# Designing a minibinder against ribonuclease Z

The target is ribonuclease Z from Ruminococcus, or possibly one domain of it.

Target sequence: MKLIVCLENNNGVIFNKRRVSSDKKVTKKIIELTQGKKLWVSYYTQELFIGKNINKTRLVISNSFFKKAGESDYVFVENNMPENLDDCSELIIFRWNRDYPSDLKFDFDYLQRFELVSTEKFKGNSHDEITEEHYTKKIER

Starting binder, the first template: LPGYEIIYLEIEYRGKEYPAKLAVNLTEDGKEIDVVILEISGNDFPKEDKEDAIKILRDIFIRGIKRPPKITIRYLN

Predicted starting complex, target first:
Amino acid sequence: MKLIVCLENNNGVIFNKRRVSSDKKVTKKIIELTQGKKLWVSYYTQELFIGKNINKTRLVISNSFFKKAGESDYVFVENNMPENLDDCSELIIFRWNRDYPSDLKFDFDYLQRFELVSTEKFKGNSHDEITEEHYTKKIER
Amino acid sequence: LPGYEIIYLEIEYRGKEYPAKLAVNLTEDGKEIDVVILEISGNDFPKEDKEDAIKILRDIFIRGIKRPPKITIRYLN
């Protein structure tokens, strides 16, 4: 599976059962990125995508998507954190470039197994600068 | 259905998961959502529990939302 996550500066995702931030441009980019593929989201996360022209992507709402997402599928992680990244072939990280309070973090040492292959900075709809990073698994030697 | 988008959702009910196909329409102001249940698990969902599916879907679509939309959930007839 290909994992998508949005991180504040301390790798936080959630505070008090709510996402630390959101941006309409990030949502649009996720829909464009996942076009023609399945995008797995939790019951909580679905609200970001309803009414956002999601027919380009096959949106699948499940709280157990880590057991079900295929090799070519995308998972957008917010409140449903995986136990490990073993089944992930790619990471797509959107960085808010802000410090937000958080009580759930993307707490993985992903740079040990993944390498940055591209980065893009852009102005969001409600954020001055968002950084989009793409990672792939390192070739093991 | 004009203005409707197809989504797929797995309903968790009594220890089982039932894939559902839904058609949804959210108004431009974001204040109303209409949800049409097209099918649940190829109609394997217990017929006597159809209202429980509506209650579960309502909770899913409004849970954790500070100002939830007015929601209508109905089966396709």

Every structure and outcome here is a computational prediction, and none is a laboratory measurement.

## Step 1: E5N

Given E5N, the variant is expected to fall short of the template in binding the target. Glu5, on the binder's first strand, hydrogen-bonds to the backbone of a target loop at Gly51, Asn53 and Ile54. Asparagine still rests against Ile54 but bonds to the loop's Lys52 backbone instead, and the binder's Ile6 and Glu10 also lose hydrogen bonds. The shorter, neutral side chain probably anchors the strand less well, so Glu5 stays.

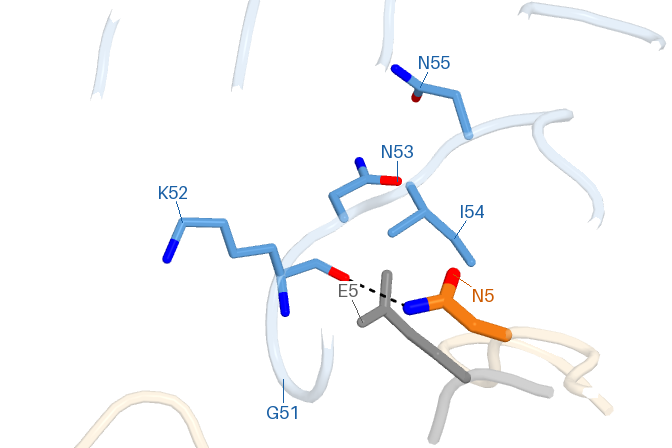
E5N beside target residues Gly51 to Asn55, with the old side chain in gray, the new one in orange and the target's residues in blue. Only one of the repeated predictions is pictured each time, with dashes for its possible hydrogen bonds; only those that persist from model to model count as bonds in the text.

## Step 2: I7Q

With I7Q in place, the binder is predicted to underperform the template by a wide margin. Ile7, also on the first strand, lies against the target's Ile50 and Leu59. The glutamine variant cannot be placed reliably on the target, so its contacts are unknown. A likely cause is the cost of burying a polar amide between hydrocarbon side chains that offer it no hydrogen bonds. The template keeps Ile7.

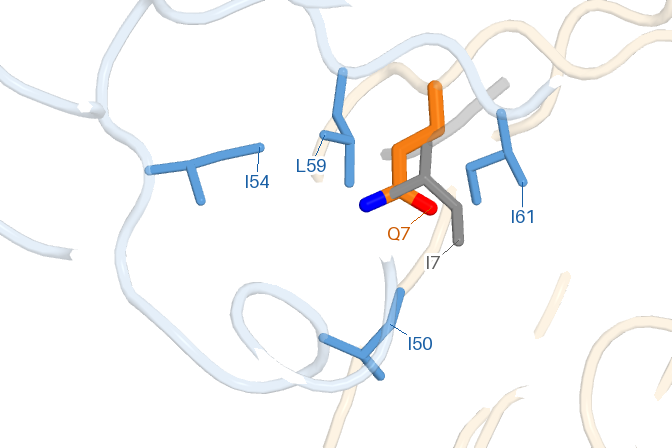
I7Q with the target's Ile50, Ile54, Leu59 and Ile61.

## Step 3: V24L

For V24L, the prediction is reduced binding. Val24, on the binder's second strand, touches the target's Ile50, and leucine does too. However, the binder's Ile7 and Leu26 both lose contact with Ile50, and its Glu5 loses the hydrogen bond to the target's Gly51. The larger side chain appears to crowd its neighbors away from a shared hydrophobic partner, and the mutation is dropped.

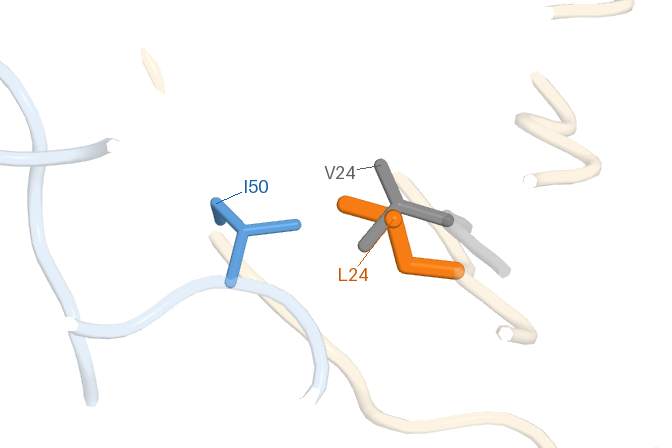
V24L next to the target's Ile50.

## Step 4: E17R

Given E17R, the variant is expected to bind far more weakly than the template. From the binder's second strand, Glu17 forms a salt bridge with the target's Lys68 and a hydrogen bond with its Ser64. With arginine, no dependable binding geometry emerges. Reversing the charge plausibly turns attraction to the lysine into repulsion. Glu17 is retained.

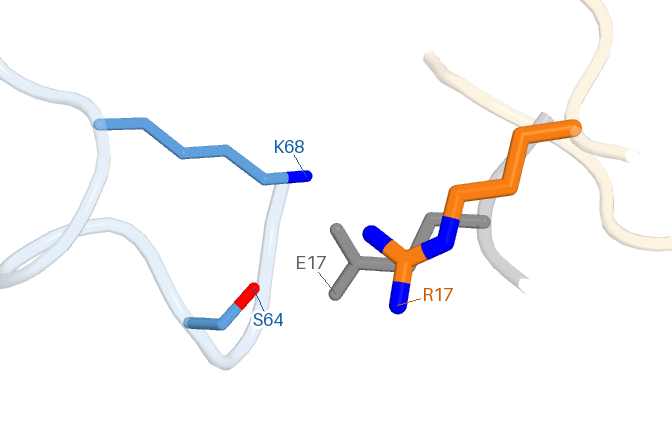
E17R with the target's Ser64 and Lys68.

## Step 5: E10M

With E10M in place, predicted binding falls far below the template's. The binder's Glu10, on the first strand, makes backbone hydrogen bonds to the target's Tyr43 and Ile61, while its side chain bonds to Ser62 and forms a salt bridge with Lys68. The methionine variant has no trustworthy modelled complex. Methionine offers the same backbone groups, which suggests that the missing carboxylate is the problem. The template is unchanged.

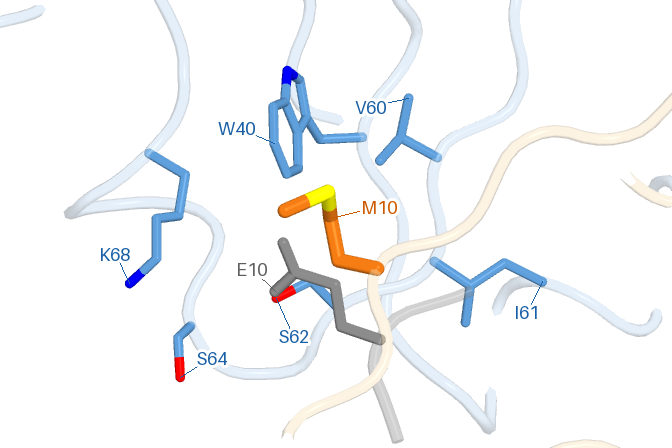
E10M among the target's Trp40, Val60, Ile61, Ser62, Ser64 and Lys68.

## Step 6: I33L

The prediction for I33L is enhanced binding. Position 33 lies on the binder's third strand and only grazes the target's Ile50, whether it holds isoleucine or leucine. The contacts do not explain the gain, although moving the side chain's branch point might adjust packing within the binder. Leu33 is carried forward in the new template.

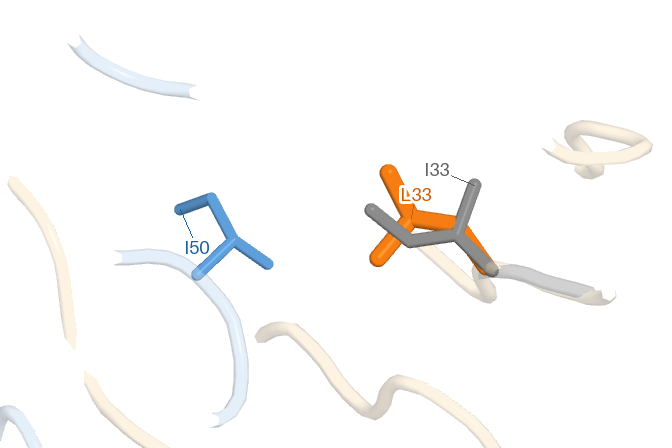
I33L and the target's Ile50.

## Step 7: F61Y

Given F61Y, binding is expected to fall short of the template's. Phe61, in the binder's helix, rests against the target's Gln46. Tyrosine keeps that contact and adds a hydrogen bond to it, and the binder's Leu9 gains contact with the target's Tyr43. However, the binder's Ile7 and Ile65 part from the target's Ile50 and Glu47, respectively. Accommodating the hydroxyl seems to cost more in packing than the bond repays, so Phe61 stays.

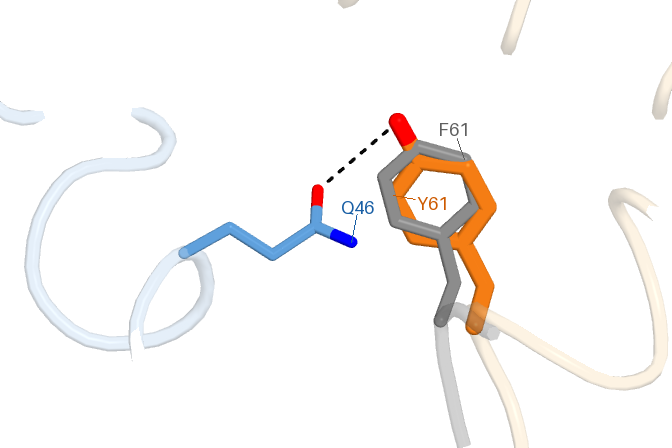
F61Y beside the target's Gln46.

## Step 8: L9F

With L9F in place, the binder is computed to underperform the template. In this template, Leu9 of the binder's first strand lies against the target's Ile61. Phenylalanine reaches the target's Tyr43 as well, and the binder's Ile7 gains contact with Ile61. These additions do not account for the decline, though the rigid ring may fit the space less comfortably. The mutation is set aside.

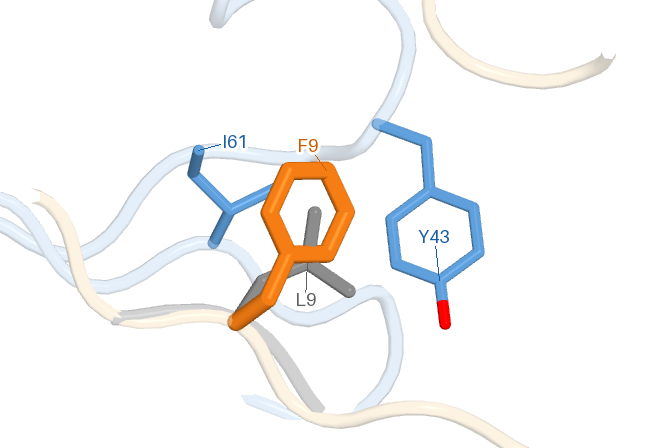
L9F with the target's Tyr43 and Ile61.

## Step 9: L9K

For L9K, the prediction is sharply reduced binding. Whereas the binder's Leu9 meets the target's Ile61, the lysine variant has no reliable position on the target. A charged group is probably costly to bury against this nonpolar surface. Taken with L9F, the result suggests that the site prefers a hydrophobic side chain of moderate size, and Leu9 remains.

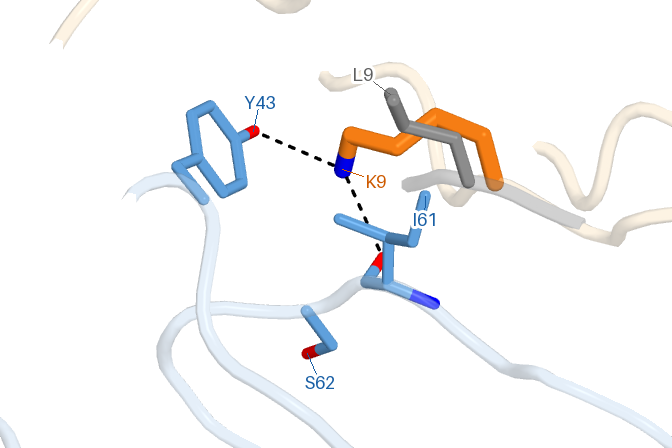
L9K with the target's Tyr43, Ile61 and Ser62.

## Step 10: E5I

Given E5I, the variant is expected to fall far short of the template. The binder's Glu5 here hydrogen-bonds to the backbone of the target's Asn53 and Ile54. Isoleucine nestles against the target's Ile50, Ile54 and Asn55, but its side chain cannot form hydrogen bonds. As with E5N, the binder's Ile6 and Glu10 lose bonds to the target, and this time its Lys66 also approaches the target's like-charged Arg18. Both variants point to a need for glutamate's reach and acceptor oxygens, so Glu5 is kept.

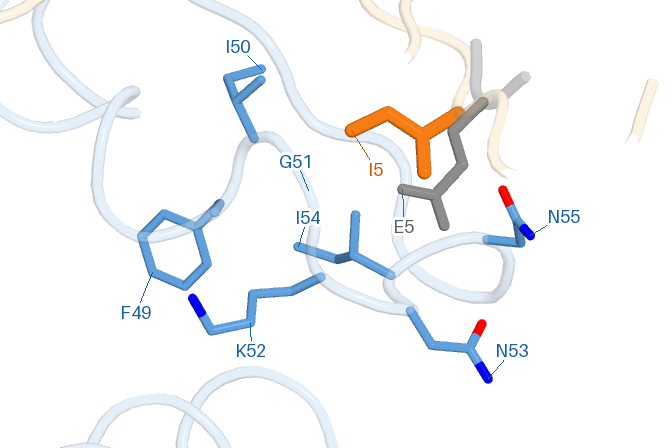
E5I alongside target residues Phe49 to Asn55.

## Step 11: I60Y

With I60Y in place, the binder is predicted to perform much worse than the template. Both side chains contact the target's Tyr43 from the binder's helix. On the binder's first strand, Tyr4, Glu5 and Leu9 gain contacts, but Glu10 loses its backbone pairing with the target's Ile61 and its hold on Ser62. The bulky ring may shift the binder enough to loosen that end of the strand. Ile60 stays.

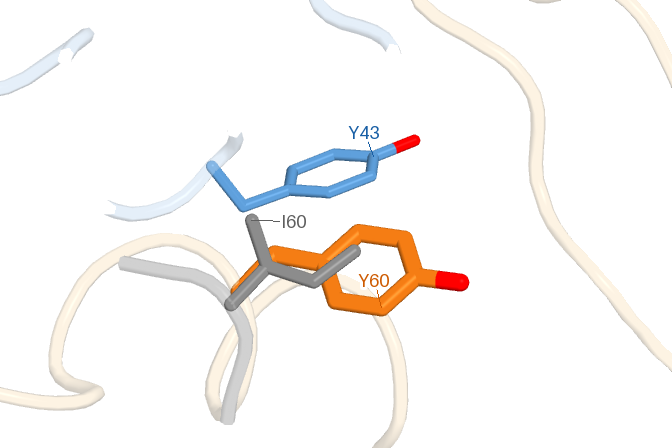
I60Y beside the target's Tyr43.

## Step 12: I65F

The prediction for I65F is stronger binding. Ile65, in the loop after the binder's helix, touches the target's Glu47, and phenylalanine extends to Ile50 as well. The binder's Phe61 also gains contact with Ile50, while its Val24 loses it. New hydrogen bonds run from the binder's backbone at Ile60 and Lys66 to the target's Gln46 and Glu47, respectively. The ring probably seats this region more snugly against the target helix. Phe65 joins Leu33 in the template.

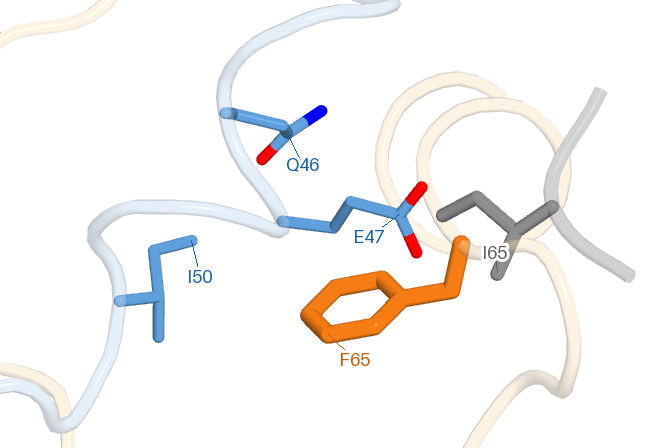
I65F with the target's Gln46, Glu47 and Ile50.

## Step 13: K66S

Given K66S, the variant is expected to roughly equal the template in binding. The binder's loop residue Lys66 lies against the target's Arg18 and bonds through its backbone to Glu47. Serine gives up the arginine contact, keeps the backbone bond and adds a side-chain hydrogen bond to Glu47. The losses and gains may simply cancel, and the template keeps Lys66.

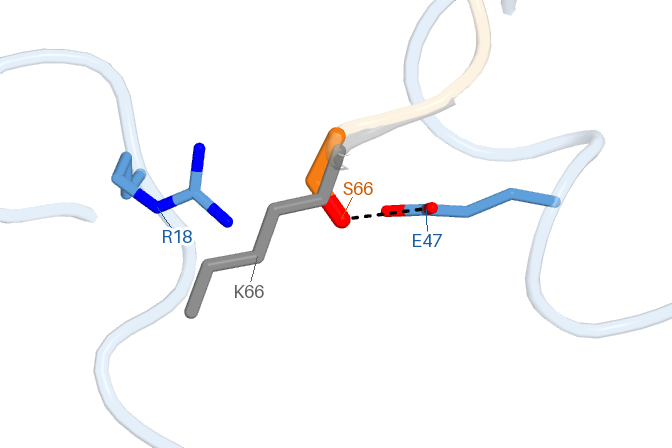
K66S with the target's Arg18 and Glu47.

## Step 14: G64Y

With G64Y in place, modelled binding is far poorer than the template's. Gly64, at the end of the binder's helix, only brushes the target's Tyr43, Tyr44, Gln46 and Glu47. The new ring contacts both target tyrosines, but the binder's Ile60 loses its backbone bond to Gln46, and its Phe65 leaves the target's Ile50. Glycine probably permits a close approach that a large side chain obstructs, and it is retained.

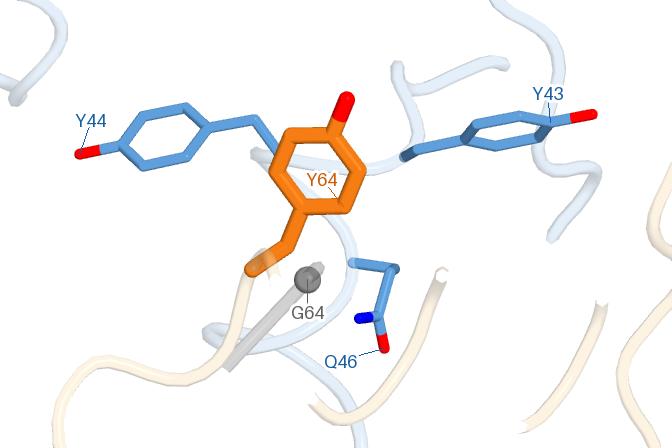
G64Y with the target's Tyr43, Tyr44 and Gln46.

## Step 15: P19L

For P19L, the prediction is enhanced binding. Pro19, on the binder's second strand, makes no consistent contact with the target. Leucine only skims the target's Val60, and the binder's Glu17 loses its hydrogen bond to the target's Ser64, so the contacts leave the gain unexplained. Proline lacks a backbone NH and often distorts β-strands, so leucine may support the binder's own sheet better. Leu19 enters the template.

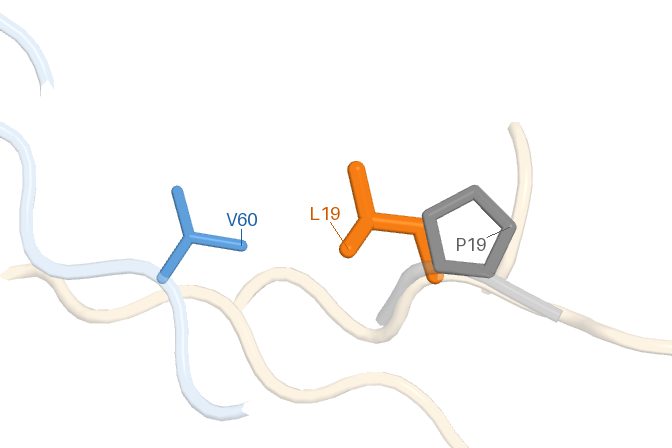
P19L and the target's Val60.

## Step 16: F61L

Given F61L, the variant is expected to bind about as well as the template. The binder's Phe61 now rests on the target's Gln46 and Ile50. Leucine scarcely reaches either, and the binder's Leu9 loses contact with the target's Tyr43. The ring's contacts therefore seem dispensable, and comparison with F61Y suggests that this site tolerates a smaller nonpolar residue better than an added hydroxyl. With no clear gain, Phe61 stays.

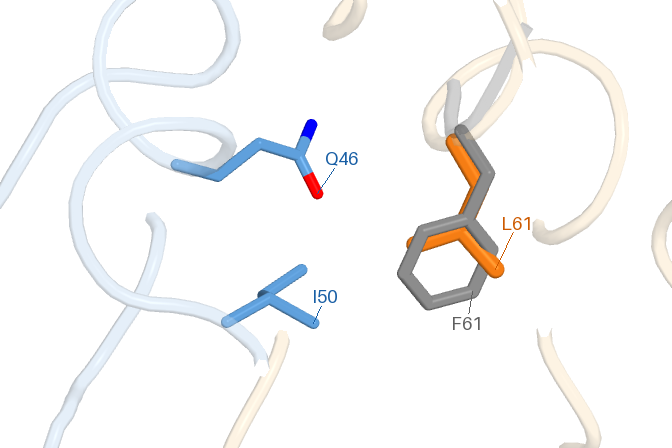
F61L with the target's Gln46 and Ile50.

## Step 17: I7V

With I7V in place, the binder is predicted to roughly match the template. Like the binder's Ile7, valine contacts the target's Leu59, but it exchanges the target's Ile50 for Ile61. The binder's Glu5 also stops packing against the target's Gly51. Set beside I7Q, this suggests that a nonpolar, β-branched side chain matters more here than its exact length. The template keeps Ile7.

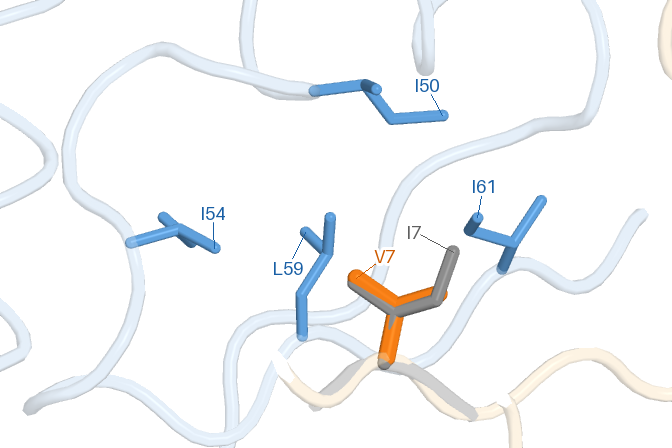
I7V with the target's Ile50, Ile54, Leu59 and Ile61.

## The final design and what the target favors

The best design in the series combines P19L/I33L/I65F and is predicted to bind far better than the starting binder.

Final sequence: LPGYEIIYLEIEYRGKEYLAKLAVNLTEDGKELDVVILEISGNDFPKEDKEDAIKILRDIFIRGFKRPPKITIRYLN

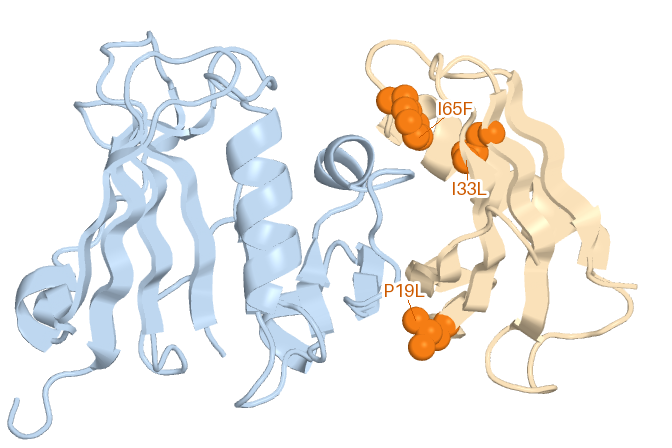
The whole final complex, with the target in pale blue, the binder in pale orange and the side chains changed by P19L/I33L/I65F as orange spheres.

The predictions favor a binder whose first strand pairs with a target strand, joining the backbone of binder residues 8 and 10 to the target's Leu59 and Ile61. Glutamates appear to secure both ends: the binder's Glu5 bonds to the target's backbone from Gly51 to Ile54, while its Glu10 and Glu17 form salt bridges with the target's Lys68. Between these anchors, modest aliphatic side chains do best, with isoleucine or valine at binder position 7 and leucine at 9.

Along the target surface from Tyr43 to Ile50, the favored binder residues are Val24, Ile60, phenylalanine or leucine at 61, Gly64 and the aromatic Phe65. Binder position 66 accepts lysine or serine. Leucines at 19 and 33 improve predicted binding despite minimal target contact, so positions at the edge of the interface also deserve attention.

The predictions argue against replacing the binder's anchoring glutamates, putting polar or charged groups at 7 or 9, and adding bulk at 9, 24, 60, 61 or 64. They tend to favor a new contact when it leaves the strand pairing and most of the neighboring packing intact.